# Exploring a nanobody interface with an mRNA interferase

A lysine on one of the target's strands stood out at this site on an mRNA interferase: the starting nanobody's CDR3 met it with backbone hydrogen bonds, side-chain packing and a salt bridge. Every structure and binding outcome described here was computed rather than measured.

Target: MIGEYKRYDVVLIDFGENTIGSEQDGIRPAIIIQNDKGNIFSSTTIAMPITSNIKHLNQPTHALLKKSKENGLPYNSMILAECLRQVSEKRIIKKMGAIKNKEMREKIKEIYLANFEG

Starting nanobody: QVQLVESGGGLVQAGDSLRVSCAGSGFTFSKSSMGWFRQAPGKEREFVASILRKGVTNYADSVRGRFTISRDNAESMMYLQMNSLKPEDTAVYYCAAITPDYVGGTGGNYYDYWGQGTQVTVSS

The two are predicted to dock like this:
Amino acid sequence: MIGEYKRYDVVLIDFGENTIGSEQDGIRPAIIIQNDKGNIFSSTTIAMPITSNIKHLNQPTHALLKKSKENGLPYNSMILAECLRQVSEKRIIKKMGAIKNKEMREKIKEIYLANFEG
Amino acid sequence: QVQLVESGGGLVQAGDSLRVSCAGSGFTFSKSSMGWFRQAPGKEREFVASILRKGVTNYADSVRGRFTISRDNAESMMYLQMNSLKPEDTAVYYCAAITPDYVGGTGGNYYDYWGQGTQVTVSS
Repeated sequence: MIGEYKRYDVVLIDFGENTIGSEQDGIRPAIIIQNDKGNIFSSTTIAMPITSNIKHLNQPTHALLKKSKENGLPYNSMILAECLRQVSEKRIIKKMGAIKNKEMREKIKEIYLANFEG
Repeated sequence: QVQLVESGGGLVQAGDSLRVSCAGSGFTFSKSSMGWFRQAPGKEREFVASILRKGVTNYADSVRGRFTISRDNAESMMYLQMNSLKPEDTAVYYCAAITPDYVGGTGGNYYDYWGQGTQVTVSS
């Protein structure tokens, strides 16, 4: 994806109409977490879905993300690091905003590592 | 003013084909993702098909293989070709758009603008 999307962009993604297992589907916001070199040279990226259904916020792979004009979210939401997924750039509908807050970026890194470390 | 206007609905027999159209104005059509929804009497509005700004299509299981969504960005038109129509396809068909300038919706439906609908009736 040549220069269109960067890590920490909040984007609207169509994950498709998929009913297999517990996969996230439909249209929902997500955070691009693939590094920017990867975003330039690949037709796919890696994203963490975002839900407005805030449940189990104490789970180590979840993080609260309050709505703001900067991130473009319409509701206070929760990031689901355990649901990260490779997606084609063609599934990205639009950029909603970005995460620029340093503390929130650090939290995103923490929930990503929590998923890896178990 | 954003406008979405459906046309091409009508009364057809089971097994027939019909094409409905949606004309969009007041927004950048080529940068928008578009969809078709339908609502039968007494039922909730349901997803039928979508076509994203970069051409990715998606279909409800009930119409996959029978319906084809397409778009003409130069004419600001979206189409739904409906083949092998069944009585259960009877509904008002709505055009909907996700535009680059607005983000609305909840965790389920992010379509910003909706047309008034066109009636499709499939008789046995």

Numbering runs sequentially along each chain, with no antibody scheme applied. That lysine is target Lys94. Each variant was built on the best design so far and compared with it.

## 1. Asn58→Arg

Binder Asn58, in CDR2, grazed target Asp14, Gly16 and Glu17. The replacement was predicted to destabilize the complex and was dropped. No reliable pose emerged, so the contacts cannot explain the loss.

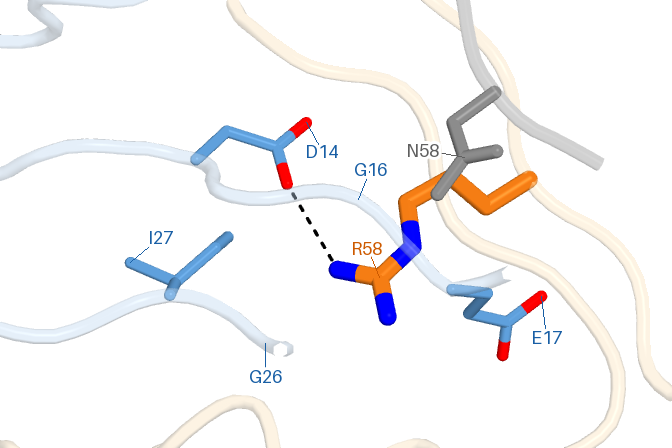
Asn58→Arg near target Asp14, Gly16 and Glu17, with the old side chain gray, the new one orange and target residues blue. In every panel, a dashed line is a polar contact in that particular model; the text goes by what most predictions agree on, which may be fewer bonds.

## 2. Gly108→Pro

Binder Gly108, in CDR3, only brushed target Ile27. Modeling suggested that the binder lost affinity with proline, so glycine stayed. The binding mode became uncertain, perhaps because proline restricts the backbone angles available to a loop.

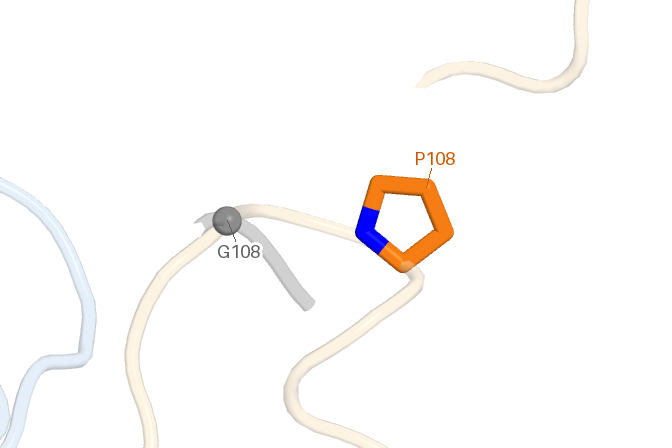
Gly108→Pro, with no target residue close enough to draw.

## 3. Leu52→Arg

Binder Leu52, in CDR2, rested against target Asp14, Arg91 and Ile93. The variant's predicted hold was weaker, and it was discarded. It had no dependable pose; a long, charged side chain may fit poorly between Ile93 and another arginine.

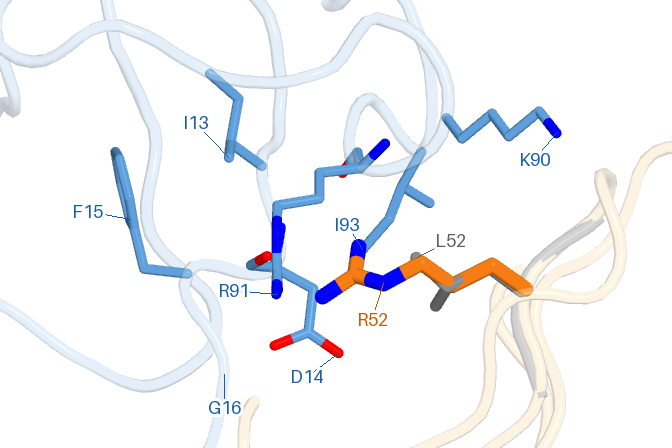
Leu52→Arg beside target Asp14, Arg91 and Ile93.

## 4. Tyr110→Trp

Binder Tyr110, in CDR3, lay on target Leu12, Ile27, Pro29 and Pro74. In the prediction, tryptophan seemed to help binding, and this became the best design so far. Trp110 kept those contacts and also reached Met96. Its broader ring probably covered this hydrophobic patch more fully.

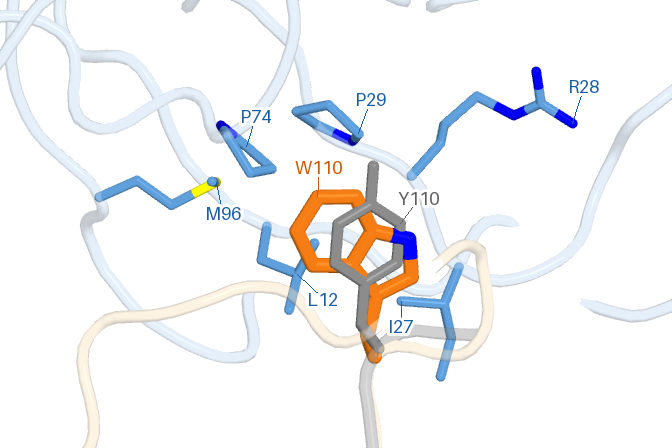
Tyr110→Trp among target Leu12, Ile27, Pro29, Pro74 and Met96.

## 5. Gly105→Phe

Binder Gly105, in CDR3, now made only glancing contact with target Pro74. With phenylalanine, the modeled interface became much weaker, so glycine was retained. No convincing pose remained. The loop may have lacked room for a ring, or needed glycine's flexibility.

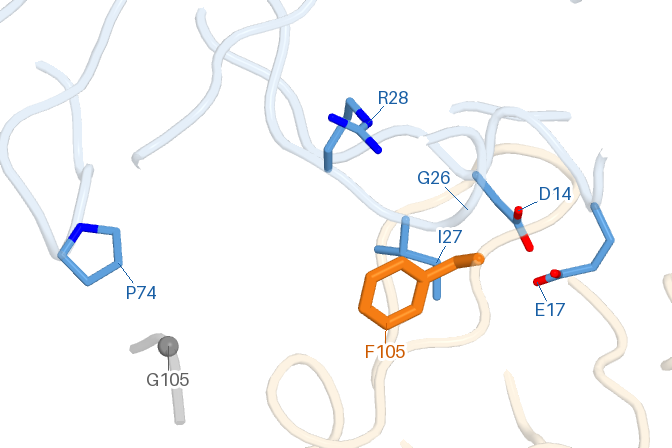
Gly105→Phe near target Ile27, Arg28 and Pro74.

## 6. Asn58→Arg and Tyr59→Ser

In the best design so far, binder Asn58 hydrogen-bonded to target Asp14, while its CDR2 neighbor Tyr59 skimmed Glu17. The pair was a major predicted setback for binding and was set aside. Without a trustworthy pose, the contacts offered no explanation.

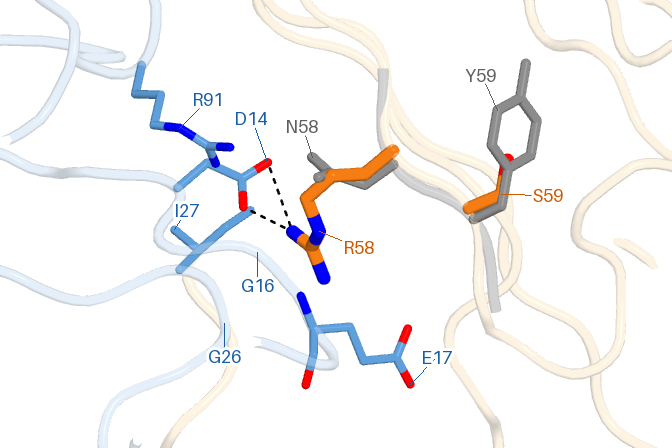
Asn58→Arg and Tyr59→Ser near target Asp14, Gly16 and Glu17.

## 7. Ile98→Thr

Binder Ile98, in CDR3, leaned on target Ile93. Threonine was predicted to destabilize the complex severely and was not kept. The variant found no clear pose. Threonine is branched like isoleucine but smaller and more polar, so it plausibly packed less well.

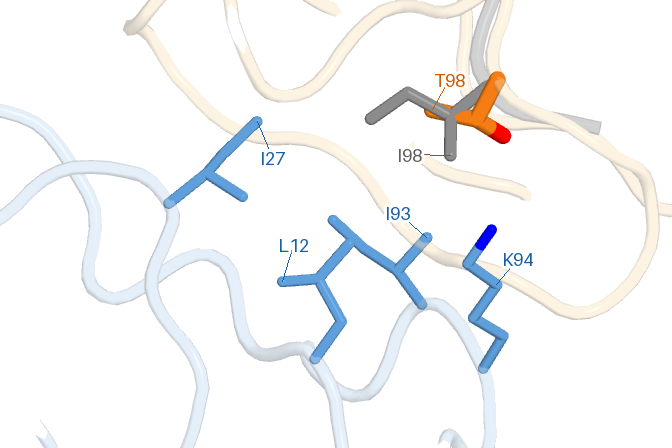
Ile98→Thr beside target Leu12, Ile93 and Lys94.

## 8. Gly108→Ser

Binder Gly108 by now had no lasting target contact. Modeling suggested a large loss of affinity with serine, and glycine again stayed. The pose was unresolved. Since both serine and proline fared worse, the loop may need a backbone shape that glycine adopts most easily.

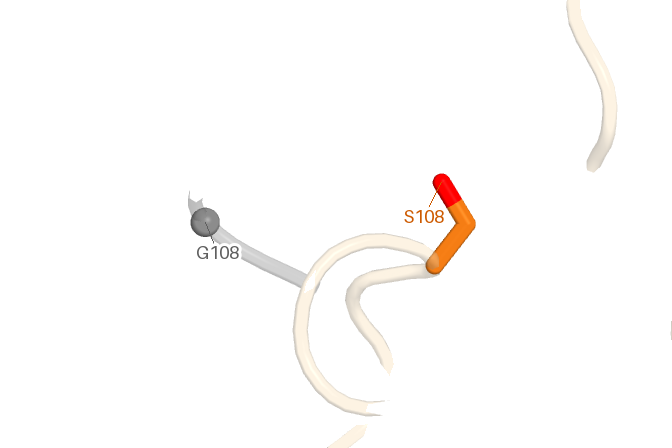
Gly108→Ser, with no target residue within drawing range.

## 9. Ile98→Met

This replacement returned to binder Ile98 and its packing against target Ile93. The computed hold was far weaker, so isoleucine remained. The model gave no firm placement. Methionine is nonpolar but flexible and unbranched, which suggests that shape mattered here as well as hydrophobicity.

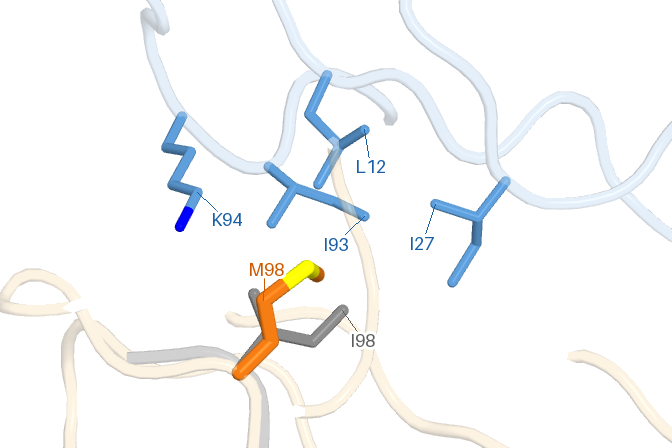
Ile98→Met beside target Leu12, Ile93 and Lys94.

## 10. Leu52→Trp and Gly107→Ser

Binder Leu52 sat against target Asp14, Arg91 and Ile93, and Gly107 in CDR3 lightly touched Tyr75. Together, the replacements seemed to hurt predicted binding badly, and neither was kept. No credible pose resulted. Crowding at position 52 is plausible, but the serine could also have been responsible.

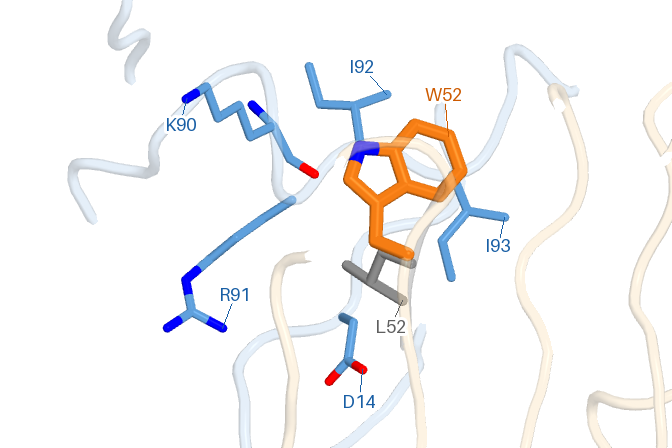
Leu52→Trp beside target Asp14, Arg91 and Ile93.

## 11. Tyr59→Lys

Binder Tyr59 had only a marginal contact with target Glu17. With lysine, the modeled interface became neither clearly stronger nor weaker, and tyrosine stayed. Lys59 also merely grazed Glu17, so the opposite charges apparently never formed a useful pair.

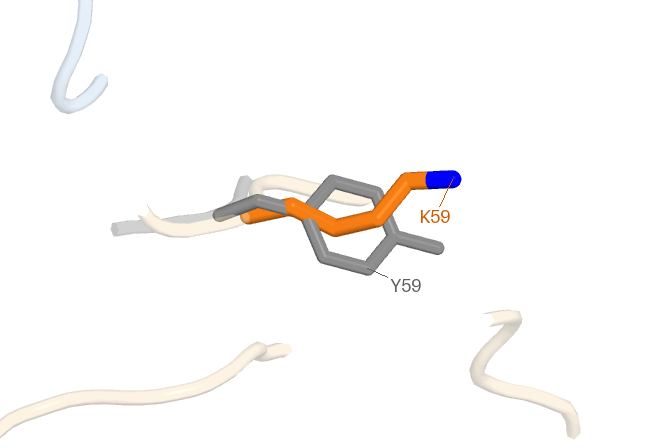
Tyr59→Lys, with no target residue near enough to show.

## 12. Trp110→Leu

Binder Trp110 covered target Leu12, Ile27, Pro29, Pro74 and Met96. Leucine was a severe setback for predicted binding, so tryptophan was retained. The complex had no well-defined pose. Leucine was probably too small for a patch that tyrosine had covered and tryptophan had covered better.

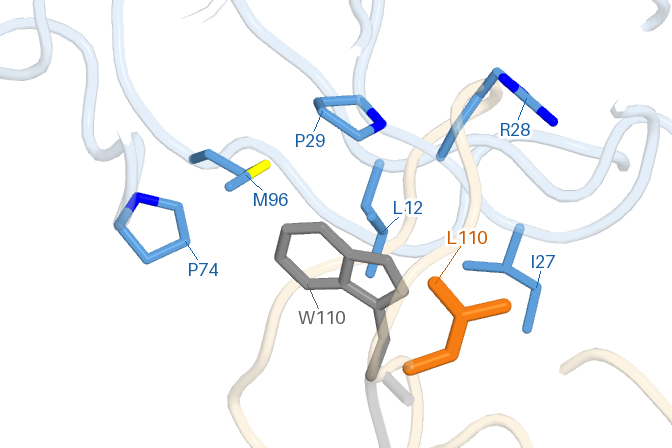
Trp110→Leu among target Leu12, Ile27, Pro29, Pro74 and Met96.

## 13. Lys54→Arg

Binder Lys54, in CDR2, lay against target Lys90. Arginine was predicted to destabilize the complex and was dropped. Yet Arg54 kept that contact, reached Met1 and formed salt bridges with Glu4 and Glu89. These contacts do not explain the loss, a reminder that added salt bridges need not improve a design.

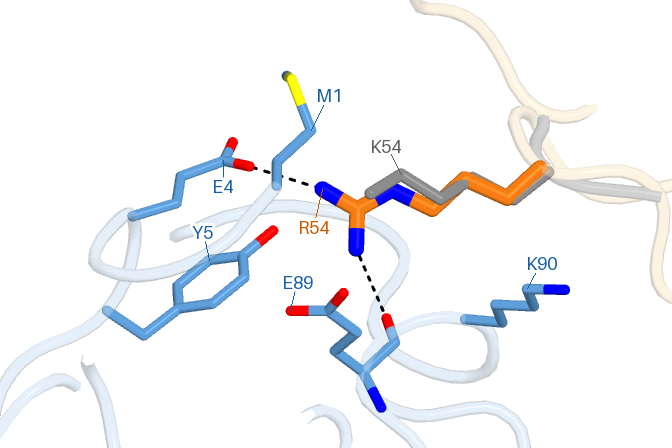
Lys54→Arg near target Met1, Glu4, Glu89 and Lys90.

## 14. Arg53→His

Binder Arg53, in CDR2, hydrogen-bonded to target Tyr5 and the backbone of Ile93. Modeling suggested that the binder gained affinity with histidine, which was carried forward. His53 gave up Tyr5 but kept the backbone bond and added packing on Ile93. A compact ring with polar nitrogens may suit this strand by doing both jobs at once.

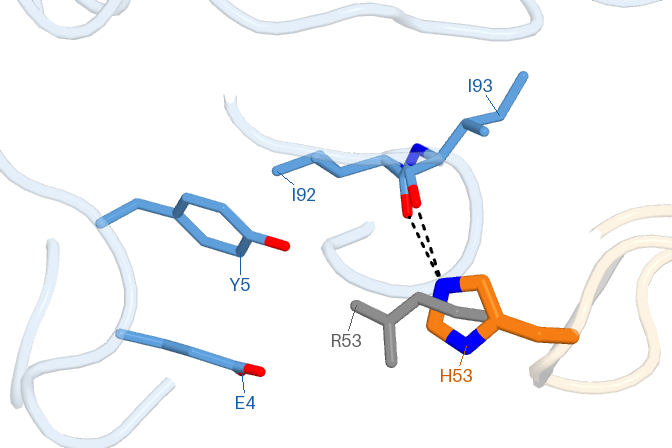
Arg53→His near target Tyr5, Ile92 and Ile93.

## 15. Tyr102→Gly and Gly107→Pro

In CDR3, binder Tyr102 made a backbone hydrogen bond to target Lys94, while Gly107 had no persistent contact. The variant's predicted hold was stronger, and both replacements were kept.

Gly102 preserved the bond, which needs no side chain, and Pro107 settled against target Ser52 and Tyr75. Binder Trp110 gained packing on Tyr75 but lost a hydrogen bond to the Ile27 backbone. Proline may have added nonpolar contact and steadied the loop, although neither replacement was tested alone.

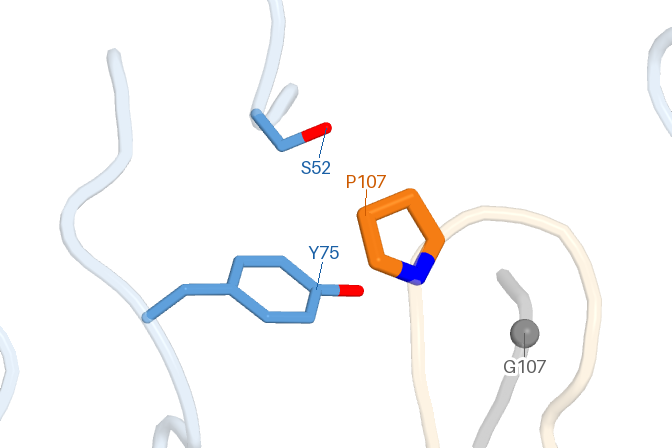
Gly107→Pro beside target Ser52 and Tyr75.

## 16. Leu52→Phe and Gly102→Tyr

Binder Leu52 still contacted target Asp14, Arg91 and Ile93, and Gly102 bonded to Lys94 through its backbone. In the model, the pair seemed to hurt binding greatly and was discarded. No pose could be assigned with confidence. Every larger residue tried at position 52 came with a loss, hinting at limited space, but the restored tyrosine may have contributed here.

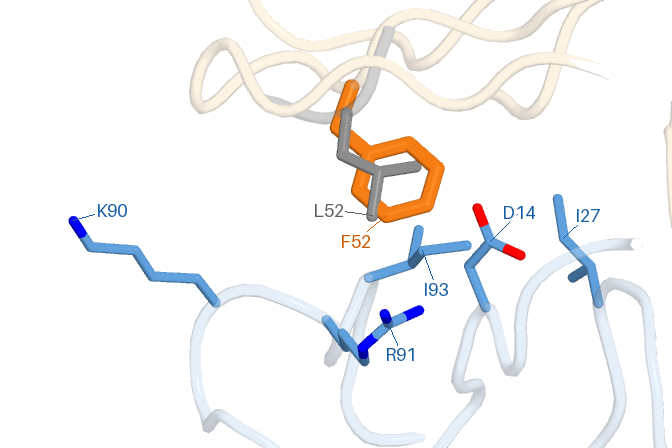
Leu52→Phe beside target Asp14, Arg91 and Ile93.

## 17. Asn58→Arg and Tyr59→Leu

Binder Asn58 hydrogen-bonded to target Asp14, and Tyr59 just brushed Glu17. Under these replacements the modeled interface became stronger, and both were kept.

Arg58 formed a salt bridge with Asp14 and packed on Gly16, while Leu59 made no sustained target contact. The charge pairing looks favorable, but arginine had fared worse alone and with Ser59. Any benefit therefore probably depended on Leu59, the replacements accepted in between, or both.

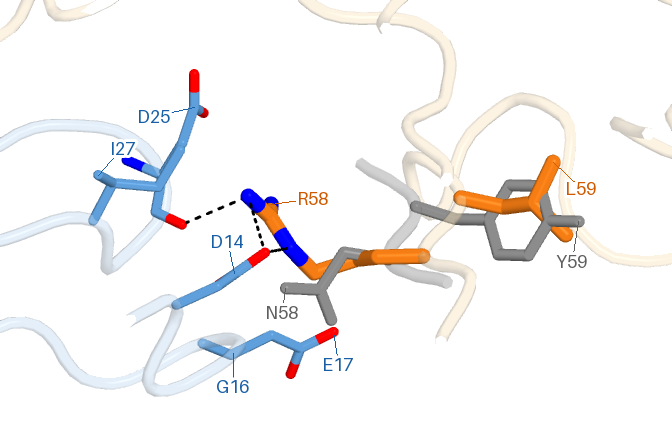
Asn58→Arg and Tyr59→Leu near target Asp14, Gly16 and Glu17.

## The final design and the target's preferences

Variant 17 was the best overall, combining Arg53→His, Asn58→Arg, Tyr59→Leu, Tyr102→Gly, Gly107→Pro and Tyr110→Trp. It was predicted to bind far better than the starting nanobody, with a confidently modeled interface.

Final nanobody: QVQLVESGGGLVQAGDSLRVSCAGSGFTFSKSSMGWFRQAPGKEREFVASILHKGVTRLADSVRGRFTISRDNAESMMYLQMNSLKPEDTAVYYCAAITPDGVGGTPGNWYDYWGQGTQVTVSS

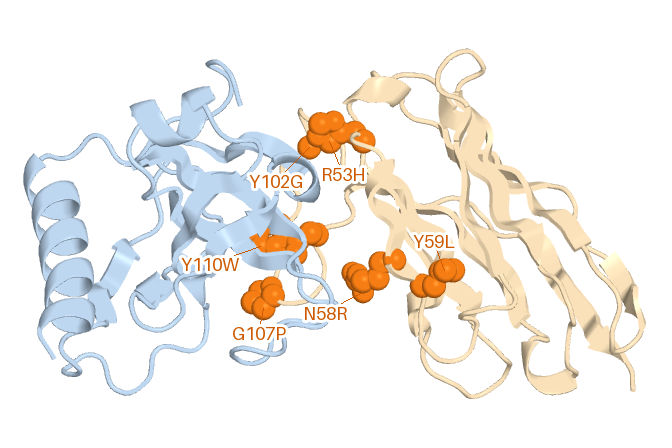
The final complex, with the target pale blue, the binder pale orange and side chains that differ from the start as orange spheres.

The predictions favor a large aromatic at binder position 110, with tryptophan spanning target Leu12, Ile27, Pro29, Pro74, Tyr75 and Met96. Around target Ile93, they favor closely fitting side chains: leucine at binder position 52, isoleucine at 98 and a hydrogen-bonding histidine at 53. Target Lys94 was held through backbone hydrogen bonds from binder Thr99 and Gly102, and Pro107, favored together with Gly102, lay against target Ser52 and Tyr75.

Charge pairing was more conditional. In the final model, binder Lys54 paired with target Glu4, and framework Arg64 with target Glu17, although binder Asp61 placed a like charge nearby. Binder Arg58 paired with target Asp14 but was favored only with Leu59 in the later design.

The predictions argue against enlarging binder Leu52, shrinking Trp110, swapping Ile98 for threonine or methionine, or exchanging Lys54 for arginine. They also favor leaving Gly105 and Gly108 alone, however little those residues touch the target.